The target is a zinc-ribbon domain-containing protein from Geodermatophilaceae.

Target sequence: MAQLTEEQKAQRAAARRRSSALAAEEDALRHERKRQEWDANGTRLTRDEIEAGVPCHGCGQPIIDGLGDWPPLMKLTEQETREYDAAQADFAARHKDCRGYRWSMSGSRALHCGYCCPPPPLSERQLERLGTLLRASRPDPAELRTWRLTLTCDHVIDVQQHKSHGQWTTNVRHCPTCDQTRRVVTAEAQP

Starting minibinder sequence: MDEFEEFLFELEEDDEFGNDNPLKDLVQALELFIYYHEGNDEDKIKEVNKLSKEELKTVFKAFIYFMKKFPWVPFEVLKEIYKELS

Structure prediction before any mutation:
Amino acid sequence: MAQLTEEQKAQRAAARRRSSALAAEEDALRHERKRQEWDANGTRLTRDEIEAGVPCHGCGQPIIDGLGDWPPLMKLTEQETREYDAAQADFAARHKDCRGYRWSMSGSRALHCGYCCPPPPLSERQLERLGTLLRASRPDPAELRTWRLTLTCDHVIDVQQHKSHGQWTTNVRHCPTCDQTRRVVTAEAQP
Amino acid sequence: MDEFEEFLFELEEDDEFGNDNPLKDLVQALELFIYYHEGNDEDKIKEVNKLSKEELKTVFKAFIYFMKKFPWVPFEVLKEIYKELS
Repeated sequence: MAQLTEEQKAQRAAARRRSSALAAEEDALRHERKRQEWDANGTRLTRDEIEAGVPCHGCGQPIIDGLGDWPPLMKLTEQETREYDAAQADFAARHKDCRGYRWSMSGSRALHCGYCCPPPPLSERQLERLGTLLRASRPDPAELRTWRLTLTCDHVIDVQQHKSHGQWTTNVRHCPTCDQTRRVVTAEAQP
Repeated sequence: MDEFEEFLFELEEDDEFGNDNPLKDLVQALELFIYYHEGNDEDKIKEVNKLSKEELKTVFKAFIYFMKKFPWVPFEVLKEIYKELS
């Protein structure tokens, strides 16, 4: 098998990045069609309907089942672990062809699929509180730590992150020189 | 526009890391991140590993995008965000 030149390696890498970007675009279009289906078919419940006990239009399971949240997974008893594992297995069986994530309403153990079951909207109060938390977290510059990131393209960028994080938190960053998303090869905290 | 609403809008427009349910993904990722950041117990790590590889990839897309946009947010505020969303 002939060895690839550096130019051929670069072409193959670019093709993989293009293929990944096209796959992400296809996922986004699929998500938009699903949201449109929910809106068109009237399957999205209002918060009032959910509180009144109307079951999920997508799967028929209750959204609020009155059983309370699962305890933290690390604190489950053996019986609760068996119940949790059974609920997960039942969910997986009902959604074997779905793309792999789930949600439940706070105060409920019933599992719902992110593709089949429209989630409830956030309330205006929740959105306001989240915005307030973000605005209030605007930092004193002394609370930020500079991290020097070496990217897969060998370019180096300096970015800031709050010092309360013990390590760099993301594995991808936009490289301004390449104008592309790149993986982080190393991250070094600067003094 | 509020910065969190802007974040949600950008997630909906960003087809590189699109998600059907980005808020629920973010909540689950925050729970796992907070647990991992504060815990070193091998038994706790085993509980986190009950998620499938595909579930983990999906769940952390929204979190990575959040931390790229808001790297200044302190860890303690991430915990408050988790409480509000959960």

Every structure and outcome here is a computed prediction, untested in the laboratory.

## Step 1

What happens when the binder changes D to Q at position 2, N to M at 21, K to V at 24 and L to V at 85?

The design ranks lower, so the start remains the running best. The original residues meet target R135, Y101, W103 and the L122/L130 pair, respectively. The variant cannot be placed reliably, and no single mutation can be blamed.

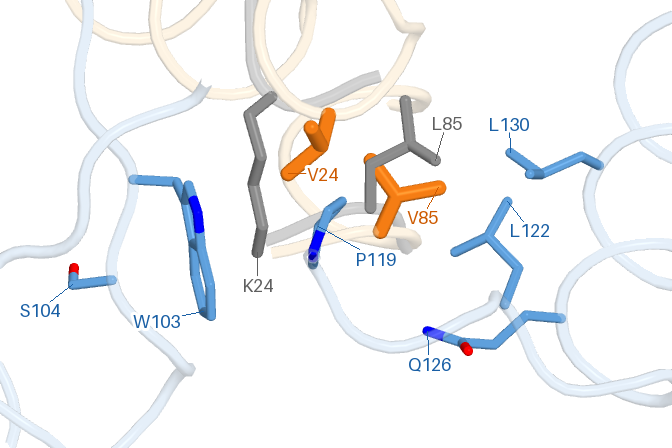
K to V at 24 and L to V at 85, overlaid on the earlier pose near target W103, L122 and L130, with old side chains gray, new ones orange and target residues blue. In every panel, a dashed line is a polar contact in that particular model; the text counts only contacts that most of the models share.

## Step 2

How do F to K at position 4 and I to V at 64 fare?

The modelled interaction gets weaker, and both are dropped. Binder F4 lies against target L127, L130 and L134, while binder I64 meets target T170. A charge among those leucines is plausibly costly, though the new pose is too uncertain to tell.

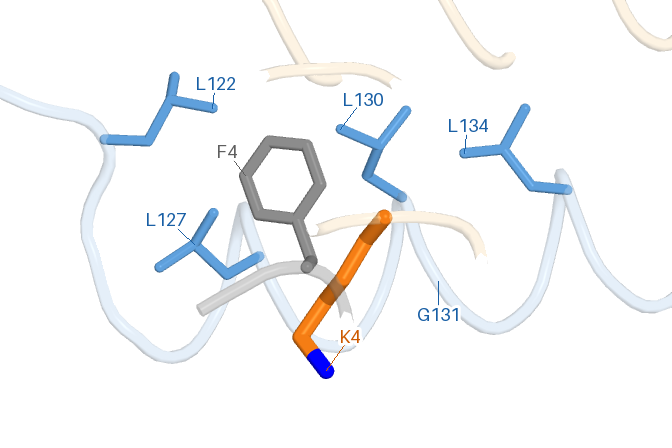
F to K at 4, beside target L127, L130 and L134.

## Step 3

What about D to L at position 2 with E to Y at 80?

Predicted binding is far worse, and the start stays. Leucine cannot keep binder D2's salt bridge to target R135, and tyrosine adds bulk where binder E80 meets target L133. Without a dependable pose, the cause remains open.

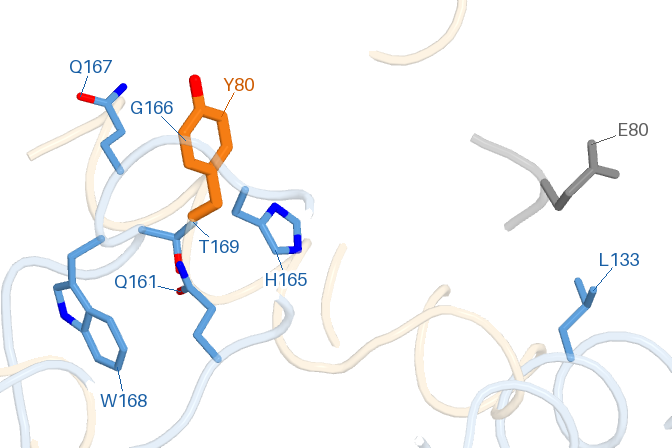
E to Y at 80, overlaid on the earlier pose near target L133 and H165.

## Step 4

What does D to N at position 2 do alone?

It ranks higher and becomes the running best. This loop residue trades its salt bridge with target R135 for a hydrogen bond to the target's L127 backbone and contact with G131. Unlike aspartate, asparagine can donate such a bond. The pose also shifts, pairing binder D20 with target R102, so the benefit may not be purely local.

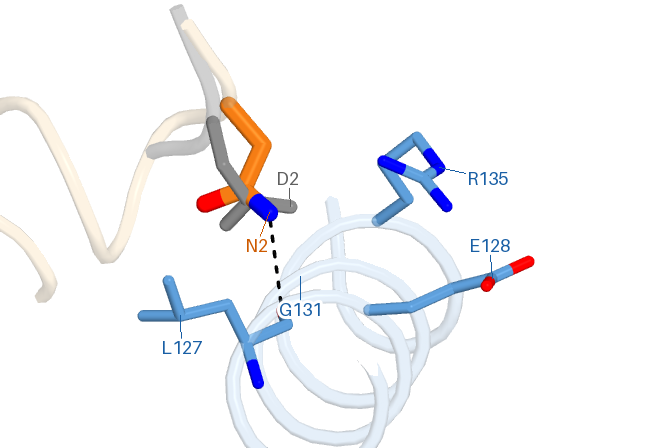
D to N at 2, with the old binder overlaid on the new pose near target L127, G131 and R135.

## Step 5

Where do E to K at position 12, D to P at 20, L to A at 23 and E to K at 84 lead?

To a much lower rank and no trustworthy pose, so none is kept. In the running best, binder E12 grazes target Y101, D20 pairs with target R102, and L23 covers target L122. Binder E84 lies along target Q126, R129 and L130, where lysine might be repelled by the arginine.

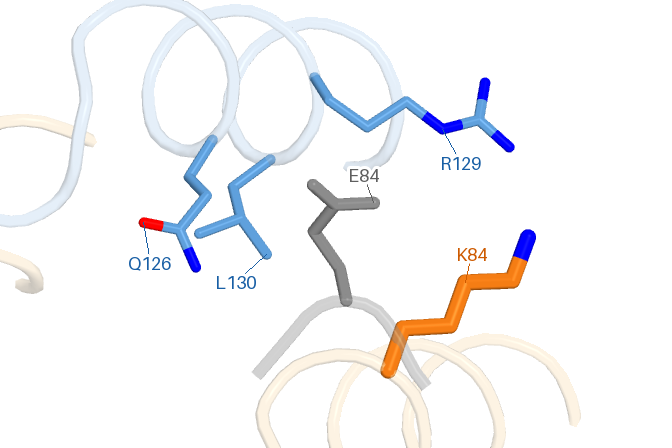
E to K at 84, overlaid on the earlier pose beside target Q126, R129 and L130.

## Step 6

What follows from D to N at position 20 and K to E at 68?

The modelled interaction gets stronger, and both carry forward. Binder N20 gives up the salt bridge to target R102 and only brushes target E32, R35 and Y101. As the pose shifts, binder position 68, in the fourth helix, leaves target T169 to rest against R173 and hydrogen-bond to the H174 backbone. A negative charge may suit that arginine's surroundings, but neither mutation is tested alone.

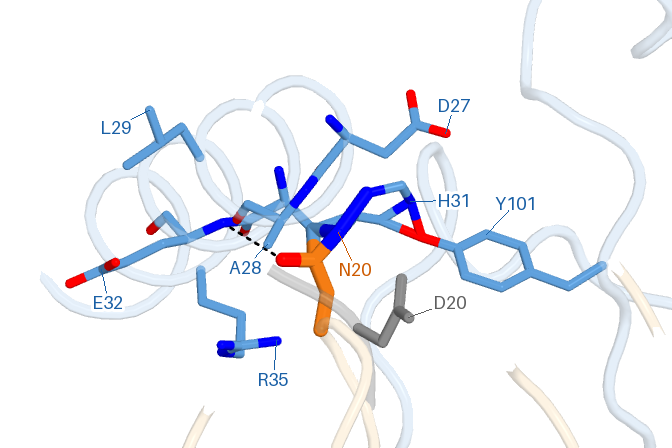
D to N at 20, with the old binder overlaid on the new pose near target E32, R35 and Y101.

## Step 7

How does the binder take L to V at position 23, K to Q at 24, and F to Y at both 33 and 75?

It is predicted to bind better, and all four join the running best. Binder V23 still covers target L122, and Q24 lies against target Y101 and W103, where lysine only skimmed P119. Binder Y33 keeps target T169 and adds a hydrogen bond to H165, plausibly through its new hydroxyl. Binder Y75 retains the backbone hydrogen bond to target S164 but loses contact with H165. The credit belongs to the group.

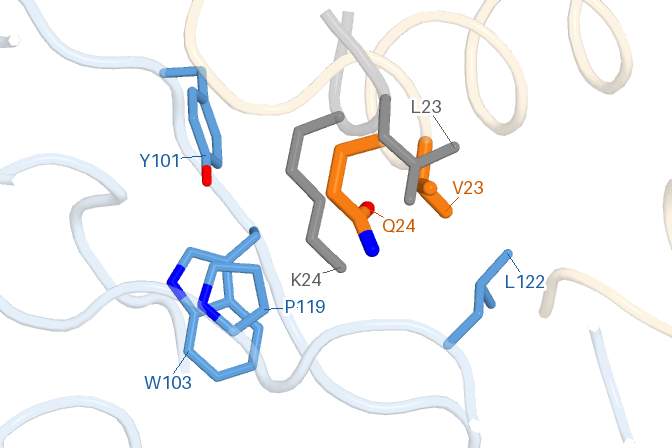
K to Q at 24 and L to V at 23, near target Y101, W103, P119 and L122.

## Step 8

What comes of I to K at position 64, F to Y at 66, I to L at 81 and E to K at 84?

The design ranks far lower and is set aside, its placement unresolved. Binder F66 has only a glancing contact with target L134, but I64 rests on target T170 and V172, and I81 on target L130 and L133. Binder E84 now forms a salt bridge with target R129. Reversing that charge, or putting lysine against a valine, could each hurt.

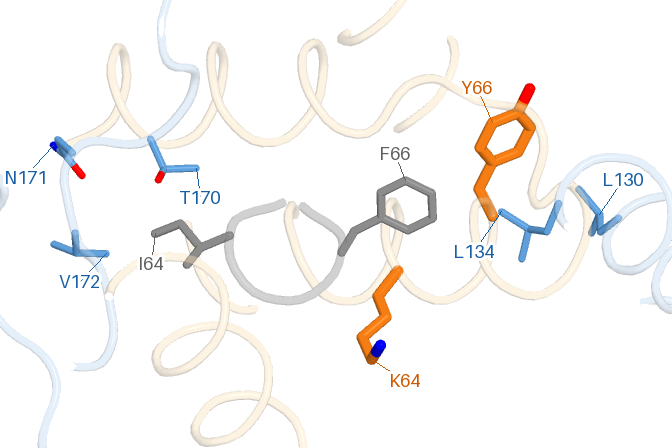
I to K at 64 and F to Y at 66, overlaid on the earlier pose near target L134, T170 and V172.

## Step 9

What is the effect of E to D at position 16, N to G at 19 and K to R at 50?

The rank is about the same, and the running best stands. Binder loop positions 16 and 19 make no lasting target contact before or after. Binder R50 loses target L73 but keeps Y84 and the salt bridge to D85, as befits a swap that preserves charge.

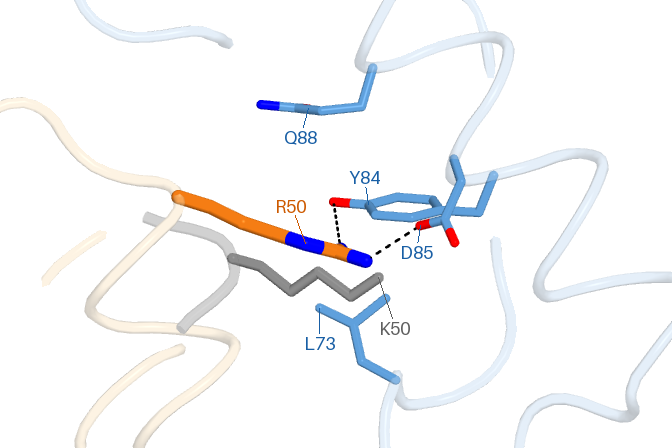
K to R at 50, near target L73, Y84 and D85.

## Step 10

And E to Y at position 3 with P to N at 74?

The modelled interaction gets much weaker, so both are discarded. Binder Y3 lies against target L134 and R135, abandoning the glutamate's salt bridge to R138. Binder N74 still meets target H162 but lacks proline's rigidity. The lost charge pair or a looser loop might explain the drop.

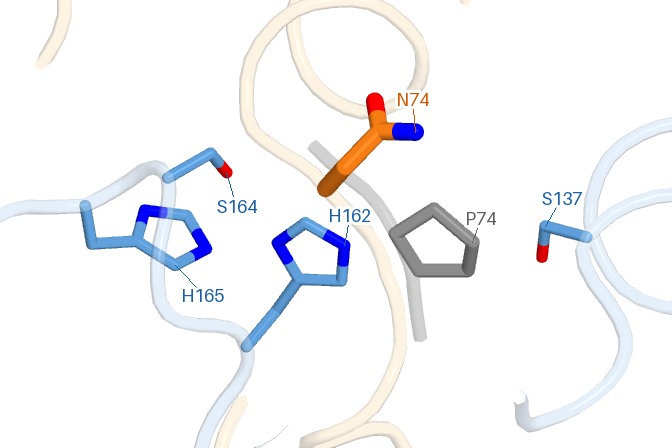
P to N at 74, near target H162, S164 and H165.

## Step 11

What does W to Y at position 72 change?

Little in predicted binding, and the tryptophan stays. The tyrosine in this binder loop still contacts target R138 and P139 and adds S137, suggesting that either aromatic ring serves. Elsewhere, binder K50 loses its contacts with target Y84 and D85.

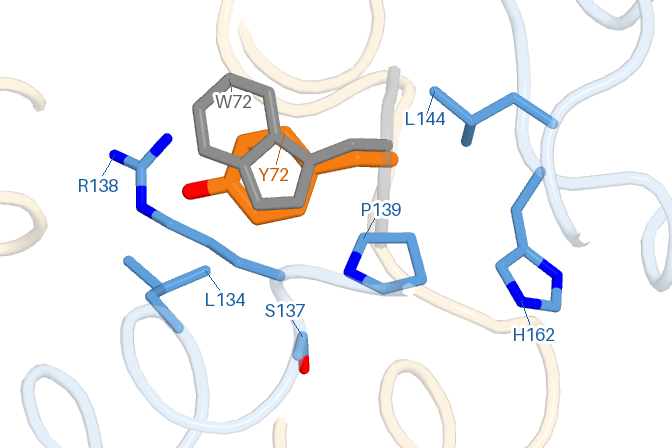
W to Y at 72, beside target S137, R138 and P139.

## Step 12

How does W to Y at position 72 fare alongside E to D at 16?

The design ranks about level with the running best, and neither is adopted. Binder Y72 again covers target S137, R138 and P139, while position 16 still has no steady partner.

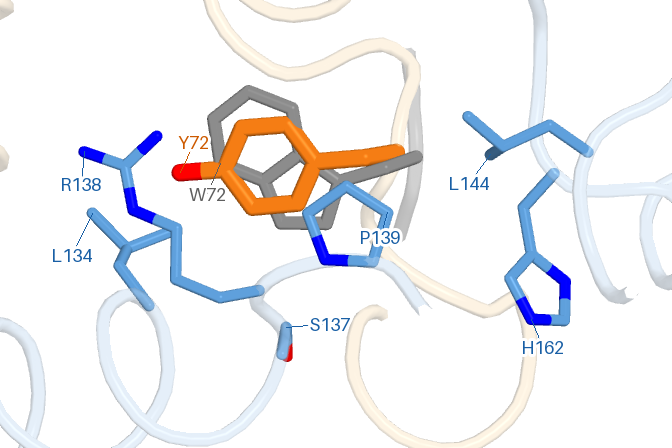
W to Y at 72, near target L134, S137, R138 and P139.

## Step 13

What results from G to P at position 18, N to M at 20, I to R at 81 and E to D at 84?

The variant is predicted to bind far worse, with no reliable pose, and is dropped. Binder G18 and N20 lightly touch the target around A28 and H31. Proline restricts the loop, arginine brings charge to target L130 and L133, and the shorter aspartate may fall short of target R129. Any of these could contribute.

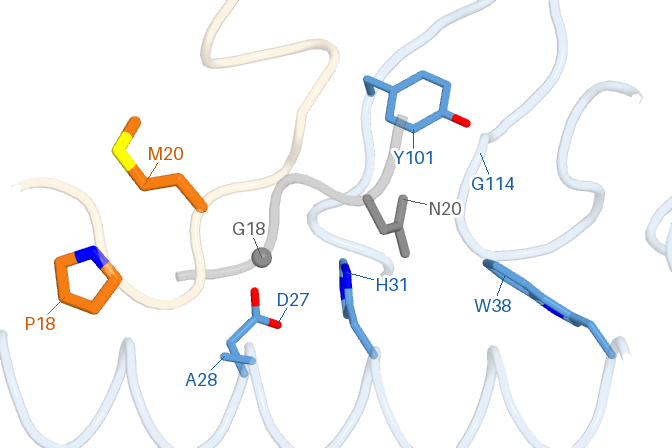
N to M at 20 and G to P at 18, overlaid on the earlier pose near target A28, H31 and W38.

## Step 14

What about Y to F at position 33, F to Y at 63 and F to Q at 70?

The rank falls sharply, leaving the running best unchanged. Binder position 33 loses the group that can hydrogen-bond to target H165, 63 gains a hydroxyl near target T169 and T170, and 70 loses the ring against target L134. The pose is uncertain, and earlier running bests carried F33, so that reversal may not be the whole cause.

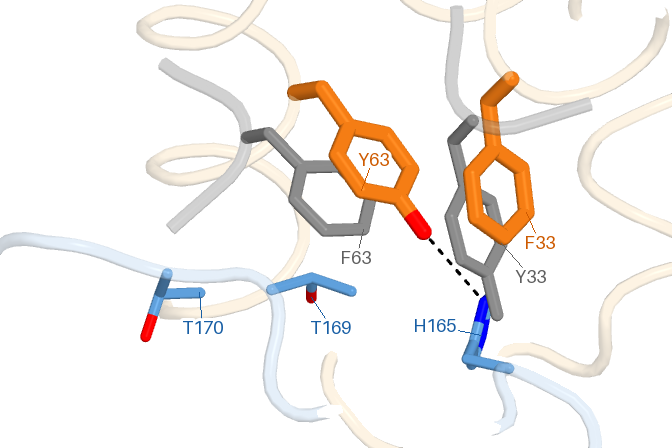
F to Y at 63 and Y to F at 33, near target H165, T169 and T170.

## Step 15

How do N to V at position 20 and K to R at both 46 and 50 fare?

The modelled interaction gets stronger, and all three are kept. Binder V20 nestles against target H31, W38 and Y115, aromatic partners suited to a nonpolar side chain. Binder R46, where lysine had no steady partner, takes over the salt bridge to target D85. Binder R50 moves to target Q88 and the like-charged R102, while binder E31 and E47 gain salt bridges to that arginine. Since R50 also appeared in step 9 without a gain, it probably does not account for this one alone.

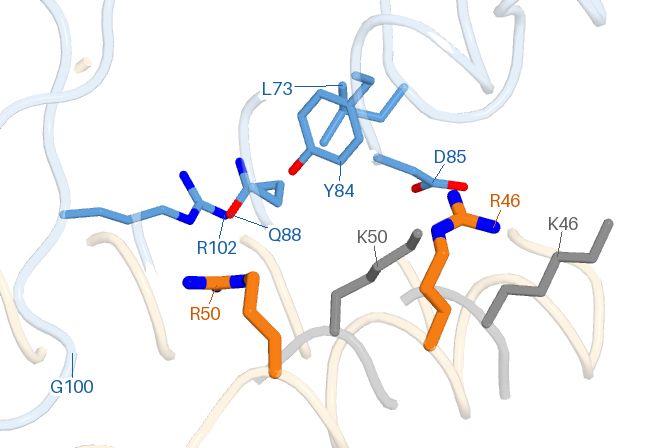
K to R at 50 and 46, near target D85, Q88 and R102.

## What the target wants

The step 15 design is the overall best, ranking far above the start with a confidently modelled interface.

Final sequence: MNEFEEFLFELEEDDEFGNVNPVQDLVQALELYIYYHEGNDEDKIREVNRLSKEELKTVFKAFIYFMEKFPWVPYEVLKEIYKELS

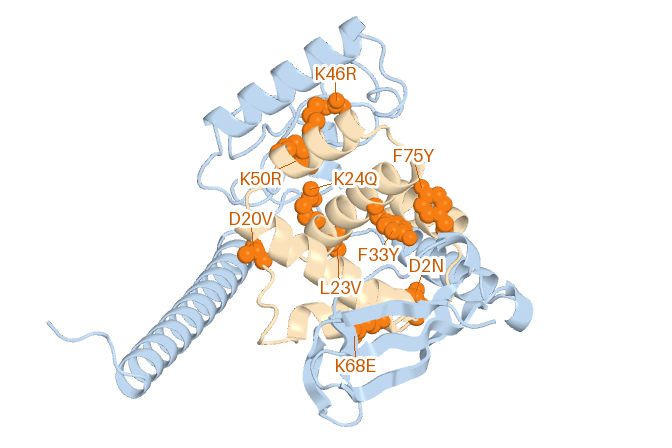
The final complex, with the target pale blue, the binder pale orange and side chains that differ from the start as orange spheres.

The predictions favor nonpolar side chains at binder positions 4, 23, 70, 81 and 85, covering the target's leucines from L122 to L134. Binder F63, I64 and M67 cover the region around target T169 and T170, V20 fits the aromatic patch at target W38, and position 72 takes either tryptophan or tyrosine.

Among polar contacts, they favor asparagine at binder position 2 for the target's L127 backbone and tyrosine at 33 for target H165. Glutamates at binder positions 3, 31, 47, 68 and 84 sit by target arginines, while binder R46 pairs with target D85.

The changes to avoid appear to be adding positive charge at binder positions 4, 64, 81 or 84, and replacing E3 and P74 together. These all rank lower in combinations, so their individual costs remain uncertain.